The target is the bacterial ATP-dependent Clp protease adapter protein ClpS.

Target sequence: MSEWQQDPQHDFESHVEEDLQEPPMYKVLLHNDDYTTMDFVVEILQRVFNKSHSEAVRIMLNVHHNGIGVCGIYPAEVAETKVAMVHHLARQNGYPLRCSMEEA

Starting minibinder: SDLDEFRRALASFPDGFKVNGESLLRFYRSNRRHYDRALARLAARRRNGSSDDDDDDDDDDSSSDDDVEEDEQELEILRLFLDFLEEELRKNEP

Structure prediction before any mutation:
Amino acid sequence: MSEWQQDPQHDFESHVEEDLQEPPMYKVLLHNDDYTTMDFVVEILQRVFNKSHSEAVRIMLNVHHNGIGVCGIYPAEVAETKVAMVHHLARQNGYPLRCSMEEA
Amino acid sequence: SDLDEFRRALASFPDGFKVNGESLLRFYRSNRRHYDRALARLAARRRNGSSDDDDDDDDDDSSSDDDVEEDEQELEILRLFLDFLEEELRKNEP
Repeated sequence: MSEWQQDPQHDFESHVEEDLQEPPMYKVLLHNDDYTTMDFVVEILQRVFNKSHSEAVRIMLNVHHNGIGVCGIYPAEVAETKVAMVHHLARQNGYPLRCSMEEA
Repeated sequence: SDLDEFRRALASFPDGFKVNGESLLRFYRSNRRHYDRALARLAARRRNGSSDDDDDDDDDDSSSDDDVEEDEQELEILRLFLDFLEEELRKNEP
């Protein structure tokens, strides 16, 4: 560990490499289907994505009309967790709701 | 504005929702309950805040005032949505 600090000419490069700058951000997306109820989509948006009821309704309308709706934008690890939570809750309730992520 | 964006989202359904009437009615009732609870919450905040919000927490007062304003805006959006759902229910009852 201290070895990378023993290189004076590369000292600043080692510290810069561990900078937490520019984490890629990901949109988390819900996809429309014919089986998941509108109420469940709203509940997911409130519980998993911390949306107010009216914001959740607006996003649900986008999912219903456009086939897809953006739930939020997060770093990759958080986005992956949100996707997994949606799938877990949907399966637990017998719904095929799909959630995905893509770079923002 | 957020209200204008919501109006545009509603306008994108010229044919209405493509769901059965039972599902639409259940969704309306759920949203009506949300609206009624939000209205009661706002009324309670106004009663408590209008007479005894004299302890200006000088450091962080903006969040309390913003909460009431946000609640009022959300209630306007929810009212608009309930009106939309009521009209959709009428279209599905010939």

All structures and outcomes here are computed rather than measured, with the effect of each replacement inferred from a prediction of the complex.

## Candidate 1: F27Y/N31T

Both replacements fall in the binder's second helix, where Phe27 rests against the target's Met38, Asp39, Val42 and Met60, and Asn31 hydrogen-bonds to the target's His53. The modelled interaction gets far weaker, leaving no reliable placement for the binder. A hydroxyl may be unwelcome on that largely greasy patch, and threonine may be too short to reach His53, but the two effects cannot be separated.

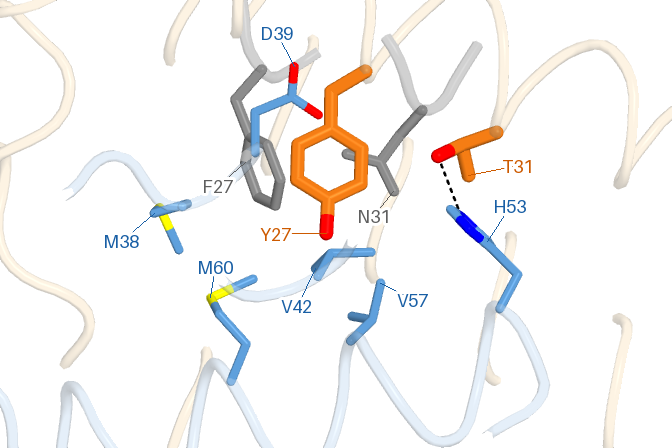
F27Y/N31T near the target's Met38, Asp39, Val42, His53 and Met60, with old side chains gray, new ones orange and target residues blue. These views use one predicted model apiece and draw its polar contacts as dashes; the description keeps to bonds found in a majority of the models.

## Candidate 2: S12V/F17W

In the loop after the binder's first helix, Ser12 touches the target's His65 and hydrogen-bonds to it through the backbone, while Phe17 lies against the target's Met38, Leu61 and His64. The pair strengthens the modelled interaction and becomes the incumbent.

The binder shifts, and its Trp17 settles into a pocket lined by the target's His31, Asn32, Asp33, Thr36, Met38, Val41, Met60, Val63, His64 and Leu97. Backbone hydrogen bonds tie the binder's Gly16, Trp17 and Lys18 to the target's loop from Asn32 to Thr36, although binder Glu5 loses its salt bridge to Arg58. Since Val12 only grazes the target, the larger ring is the likelier cause, though it is not tested alone.

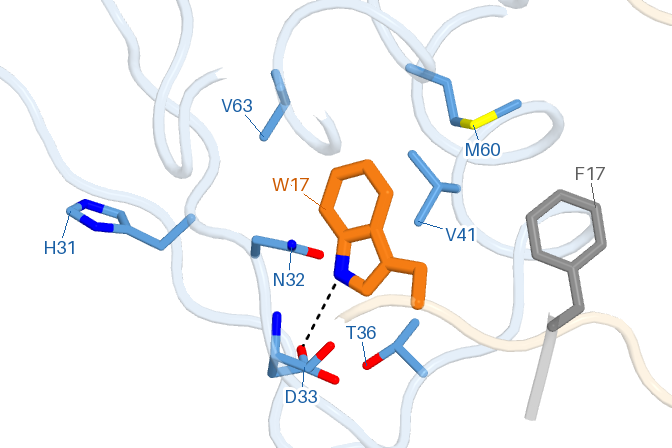
F17W among the target's His31, Asn32, Asp33, Thr36, Val41, Met60 and Val63.

## Candidate 3: F13M/F27Y

The incumbent's Phe13 contacts the target's Met38 and His64, and its Phe27 covers Met38, Asp39 and Val42. With both replaced, the modelled interaction is weaker. On the binder, Met13 finds no lasting partner and Tyr27 keeps only the target's Asp39. Lost hydrophobic cover over Met38 is a plausible cause, and either replacement could contribute.

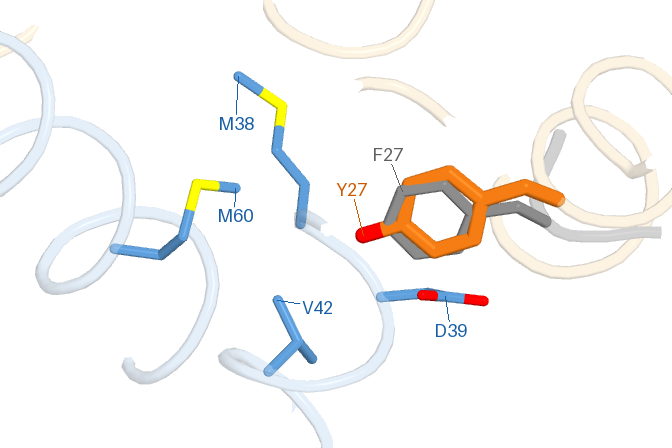
F27Y beside the target's Met38, Asp39, Val42 and Met60.

## Candidate 4: K18H/E74S

The binder's Lys18 touches the target's Asp34 and pairs its backbone with Thr36 and Met38. In the binder's third helix, Glu74 hydrogen-bonds to the target's Ser54. This candidate weakens the modelled interaction. The new Ser74 preserves that hydrogen bond, but His18 trades Asp34 for Tyr35 and Thr37 and drops the backbone bond to Met38. The binder's Phe81 and Phe84 also leave Met38, so looser contact there may be the cost.

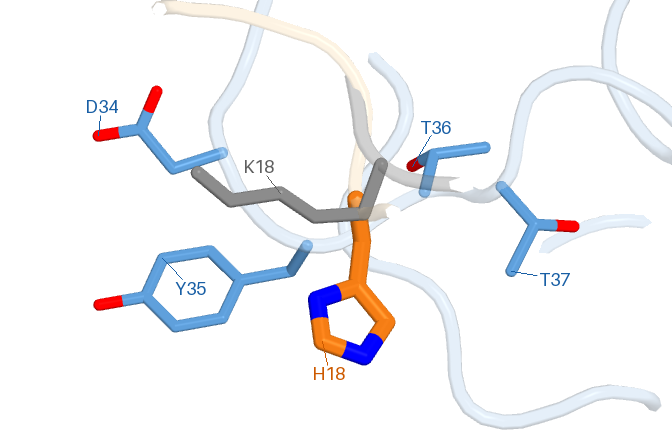
K18H with the target's Asp34, Tyr35, Thr36 and Thr37.

## Candidate 5: K18M

Here the binder's Lys18, next to the target's Asp34, is replaced alone by an uncharged side chain of similar length. The modelled interaction comes out weaker. Methionine keeps the backbone bonds and adds contact with the target's Tyr35 and Thr37, while binder Glu74 loses its hydrogen bond to Ser54. I suspect that a positive charge beside this acidic target loop is worth more than extra packing.

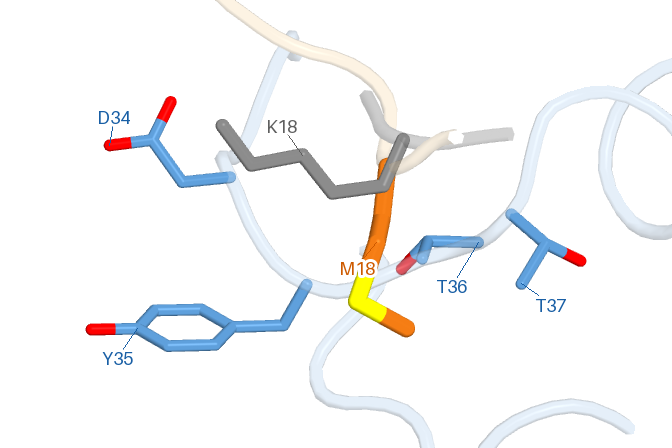
K18M alongside the target's Asp34, Tyr35, Thr36 and Thr37.

## Candidate 6: F13N/G16A

In the binder's loop, Phe13 lies against the target's Met38 and His64, and Gly16 makes a backbone hydrogen bond to the target's Asp34. The result is a weaker modelled interaction. Both new residues merely brush the target, and the bond to Asp34 is gone. Asparagine gives up a hydrophobic face, and alanine may restrict a backbone that needs glycine's freedom; either could be responsible.

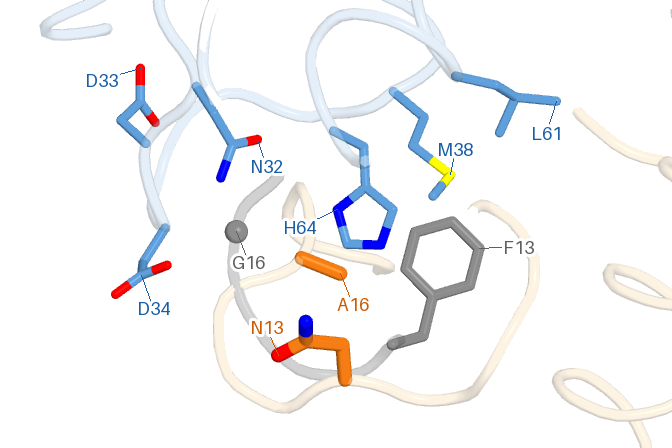
F13N/G16A near the target's Asn32, Asp33, Asp34, Met38, Leu61 and His64.

## Candidate 7: W17Y

The binder's Trp17 occupies the pocket bounded by the target's Asn32, Val41, Met60, Val63 and Leu97. With tyrosine there, the modelled interaction weakens. The new ring reaches nearly the same residues and even hydrogen-bonds to the backbone of the target's His31. The contacts alone do not explain the loss, but the larger indole probably fills the space better.

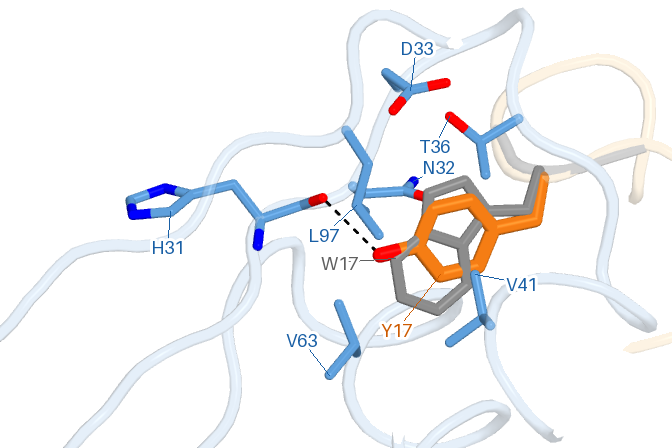
W17Y among the target's His31, Asn32, Asp33, Thr36, Val41, Val63 and Leu97.

## Candidate 8: F13L/K18L

Leucine replaces both the binder's Phe13, which meets the target's Met38 and His64, and its Lys18, which runs along Asp34 and Thr36. The modelled interaction weakens sharply, and the prediction settles on no convincing arrangement. Losing an aromatic ring and a positive charge together may be too much, in line with the earlier replacements at these positions.

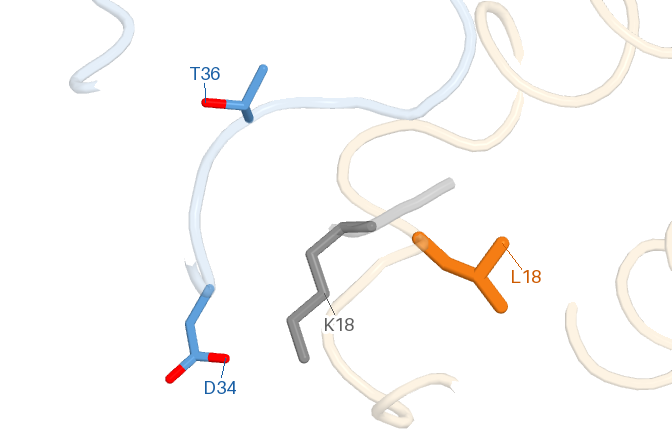
K18L beside the target's Asp34 and Thr36.

## Candidate 9: F6Y/F81S

Phe6, in the binder's first helix, leans on the target's Arg58 and Leu61. Phe81, in its third, covers the target's Met38, Val57, Met60 and Leu61. A much weaker modelled interaction follows, with the binder's position uncertain. Serine would leave that hydrophobic patch uncovered, though the added hydroxyl at position 6 may matter too.

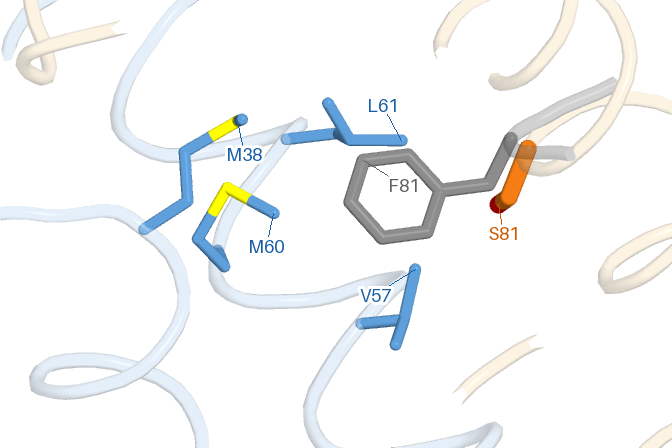
F81S facing the target's Met38, Val57, Met60 and Leu61.

## Candidate 10: F6W/F81V

The same binder phenylalanines, which share the target's Leu61, now become tryptophan and valine. The modelled interaction is far weaker, and no trustworthy complex emerges. Valine is hydrophobic but may lack the reach needed at position 81, while tryptophan may crowd the target's helix at Arg58.

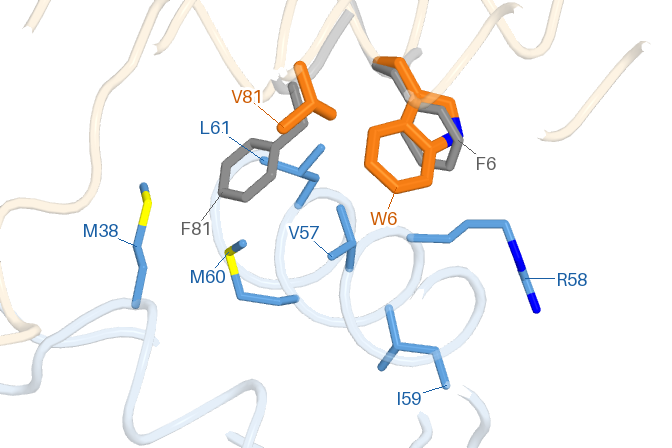
F6W/F81V near the target's Met38, Val57, Arg58, Met60 and Leu61.

## Candidate 11: D15F

Asp15, in the binder's loop, makes a backbone hydrogen bond to the target's His64. Phenylalanine makes the modelled interaction stronger and joins the incumbent. It only skims the target's Asp34 and His64, so new packing hardly accounts for the gain. Removing a negative charge near the target's Asp33 and Asp34 may be what helps.

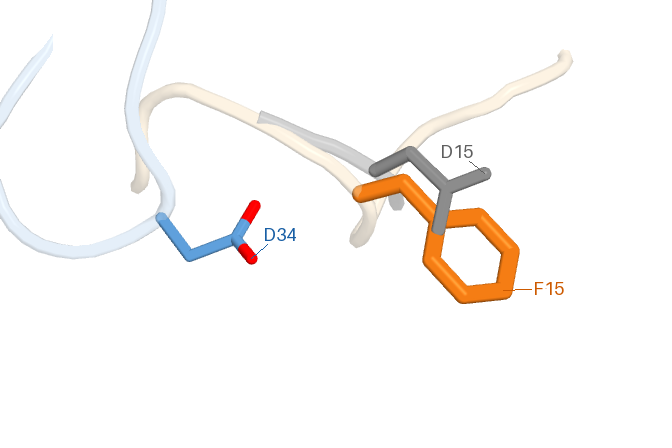
D15F next to the target's Asp34.

## Candidate 12: E5L/G16N

The binder's Glu5 makes only glancing contact with the target's His65, while its Gly16 holds the backbone bond to Asp34. Replacing them leaves the modelled interaction much weaker, without a dependable docking. Position 16 is my first suspect, since a side chain there could disturb the turn leading into Trp17, but E5L is not cleared.

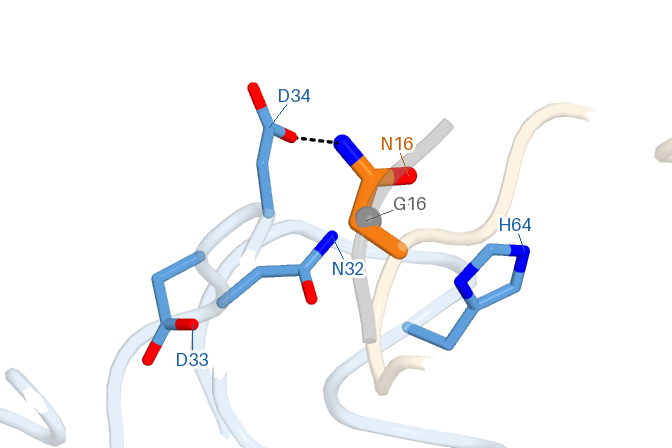
G16N with the target's Asn32, Asp33, Asp34 and His64.

## Candidate 13: K18R/F81M

This candidate alters the binder's Lys18, beside the target's Asp34, and its Phe81, over Met38, Val57, Met60 and Leu61. The modelled interaction gets stronger, and both replacements are carried forward.

Arg18 keeps the charge and backbone bonds and adds the target's Tyr35, while Met81 retains only Val57 and Leu61. In the binder's second helix, Ser23 now meets the target's Thr37 and Arg26 forms a salt bridge with Asp39. A flexible methionine may let the helices resettle, or arginine may suit the acidic loop better; the credit cannot be divided.

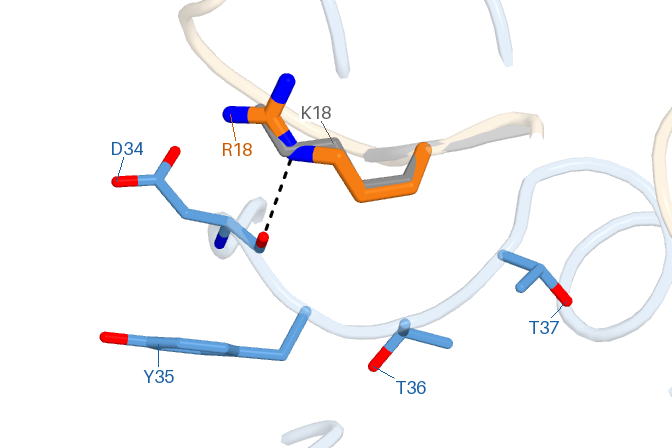
K18R along the target's Asp34, Tyr35, Thr36 and Thr37.

## Candidate 14: G16P/E74K

The incumbent's Gly16 bonds through its backbone to the target's Asp34, and its Glu74 sits against Ser54. This pair greatly weakens the modelled interaction, and the binder has no well-defined placement. Proline constrains the backbone and lacks an amide hydrogen, while lysine reverses the charge at position 74. Either could be disruptive.

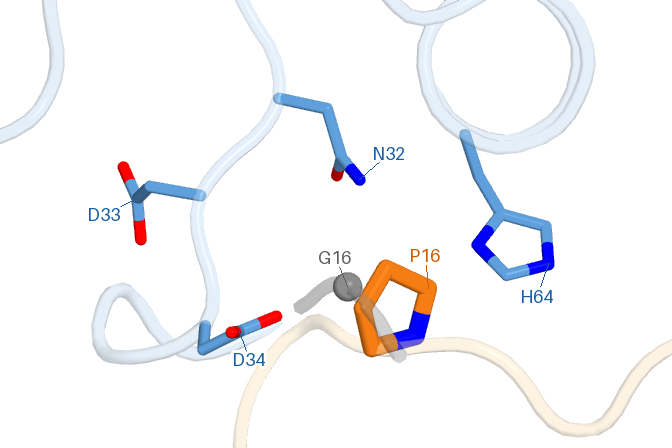
G16P near the target's Asn32, Asp33, Asp34 and His64.

## Candidate 15: E5F/W17N

The binder's Glu5 now touches the target's His65, and its Trp17 fills the pocket, hydrogen-bonding to Asn32. The modelled interaction becomes far weaker. Although the new Phe5 reaches the target's Asn62 and His65, Asn17 contacts only Met38, and the binder's loop loses backbone bonds to Asp34, Thr36 and, from Phe15, His64. The emptied pocket is the likeliest cause, suggesting that tryptophan also holds its neighbors in register.

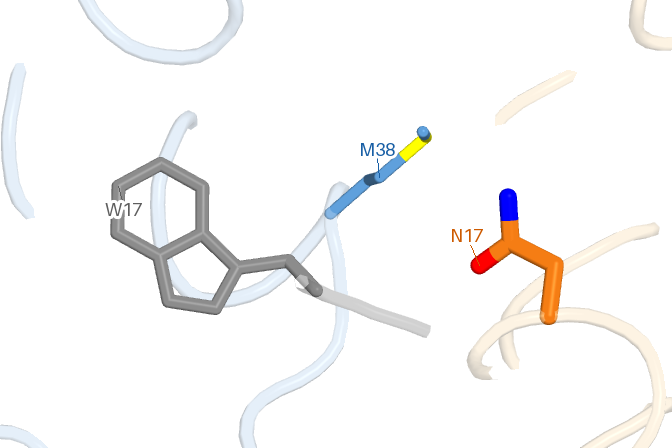
W17N beside the target's Met38.

## Candidate 16: E74L

Leucine alone replaces the binder's Glu74, which lies against the target's Ser54. The modelled interaction is much weaker, with no credible binding arrangement. So modest a contact does not explain so large a loss. Serine and lysine here also appeared in weaker candidates, so the acid may matter, perhaps because the target's Arg58 is a helical turn from Ser54.

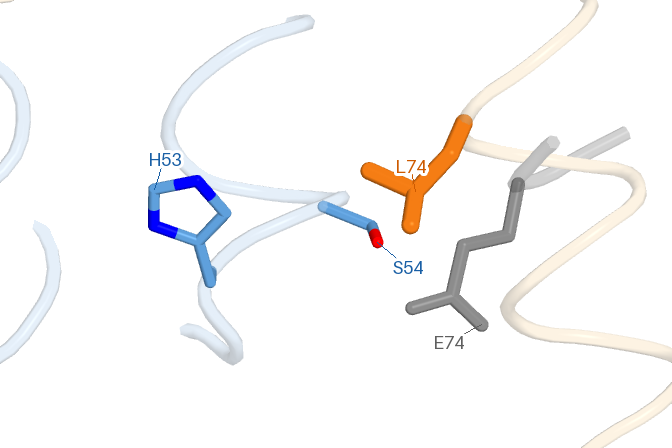
E74L near the target's His53 and Ser54.

## Candidate 17: F6V/R8A

In the binder's first helix, Phe6 contacts the target's Arg58, Leu61 and Asn62, whereas Arg8 has no persistent partner. The modelled interaction strengthens, making this the incumbent.

Val6 keeps the target's Arg58 and Leu61, and Ala8 just reaches His65. The binder's Asp2, Val12 and Phe15 gain contact with Arg58, His65 and Met38 respectively, though some backbone bonds in the loop are lost. Smaller side chains may let the helix seat better, consistent with the losses in candidates carrying tyrosine or tryptophan at position 6, but neither replacement is isolated.

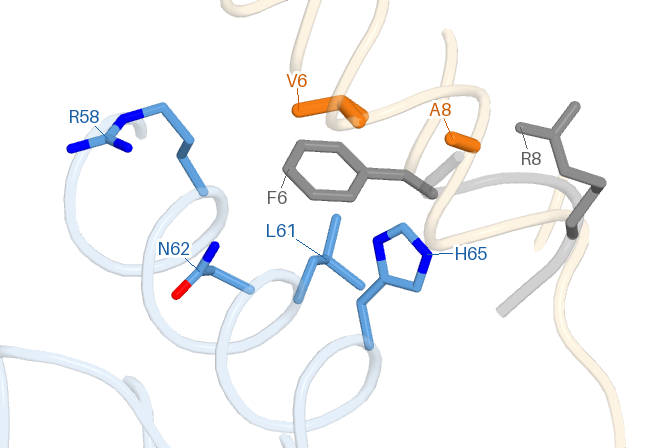
F6V/R8A facing the target's Arg58, Leu61, Asn62 and His65.

## Candidate 18: S30T

Ser30, in the binder's second helix, lightly brushes the target's His53. With threonine the modelled interaction is essentially unchanged, and the incumbent stays. The contact remains marginal, so the extra methyl group probably has little to engage.

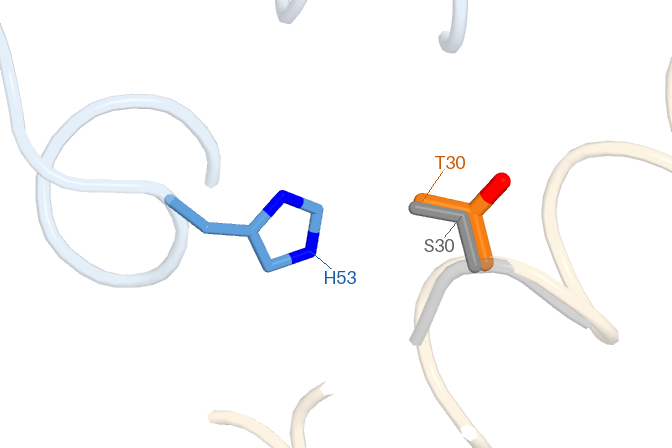
S30T next to the target's His53.

## What ClpS wants from a binder

The best design is candidate 17, which carries F6V/R8A/S12V/D15F/F17W/K18R/F81M. Its modelled interaction is far stronger than the starting design's, and its interface is predicted with confidence.

Final sequence: SDLDEVRAALAVFPFGWRVNGESLLRFYRSNRRHYDRALARLAARRRNGSSDDDDDDDDDDSSSDDDVEEDEQELEILRLMLDFLEEELRKNEP

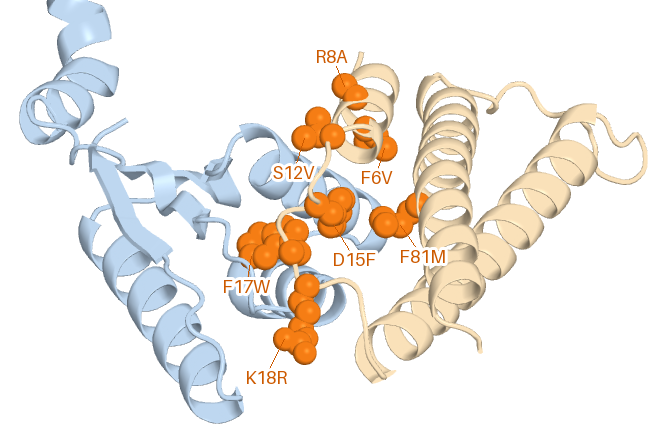
The final complex, with the target pale blue, the binder pale orange and side chains that differ from the start as orange spheres.

Above all, the predictions favor tryptophan at binder position 17, filling the pocket formed by the target's Asn32, Asp33, Thr36, Met38, Val41, Met60, Val63, His64 and Leu97. Around it they favor glycine at 16, phenylalanine over aspartate at 15, and a positive residue at 18 whose backbone pairs with the target's Thr36.

Beyond the pocket, they favor hydrophobic cover for the target's Met38, Val42, Val57 and Leu61, supplied by the binder's Phe27, Phe84, a long side chain such as Met81 and a compact one such as Val6. At the polar rim, the binder's Arg26 pairs with the target's Asp39, Asn31 with His53, and Glu74 lies against Ser54.

The clearest things to avoid in the binder, each tested alone, are tyrosine at 17, methionine at 18 and leucine at 74. On the less certain evidence of paired replacements, the predictions also disfavor asparagine at 17, any side chain at 16, replacing Phe13, tyrosine at 27, larger rings at 6 and short side chains at 81.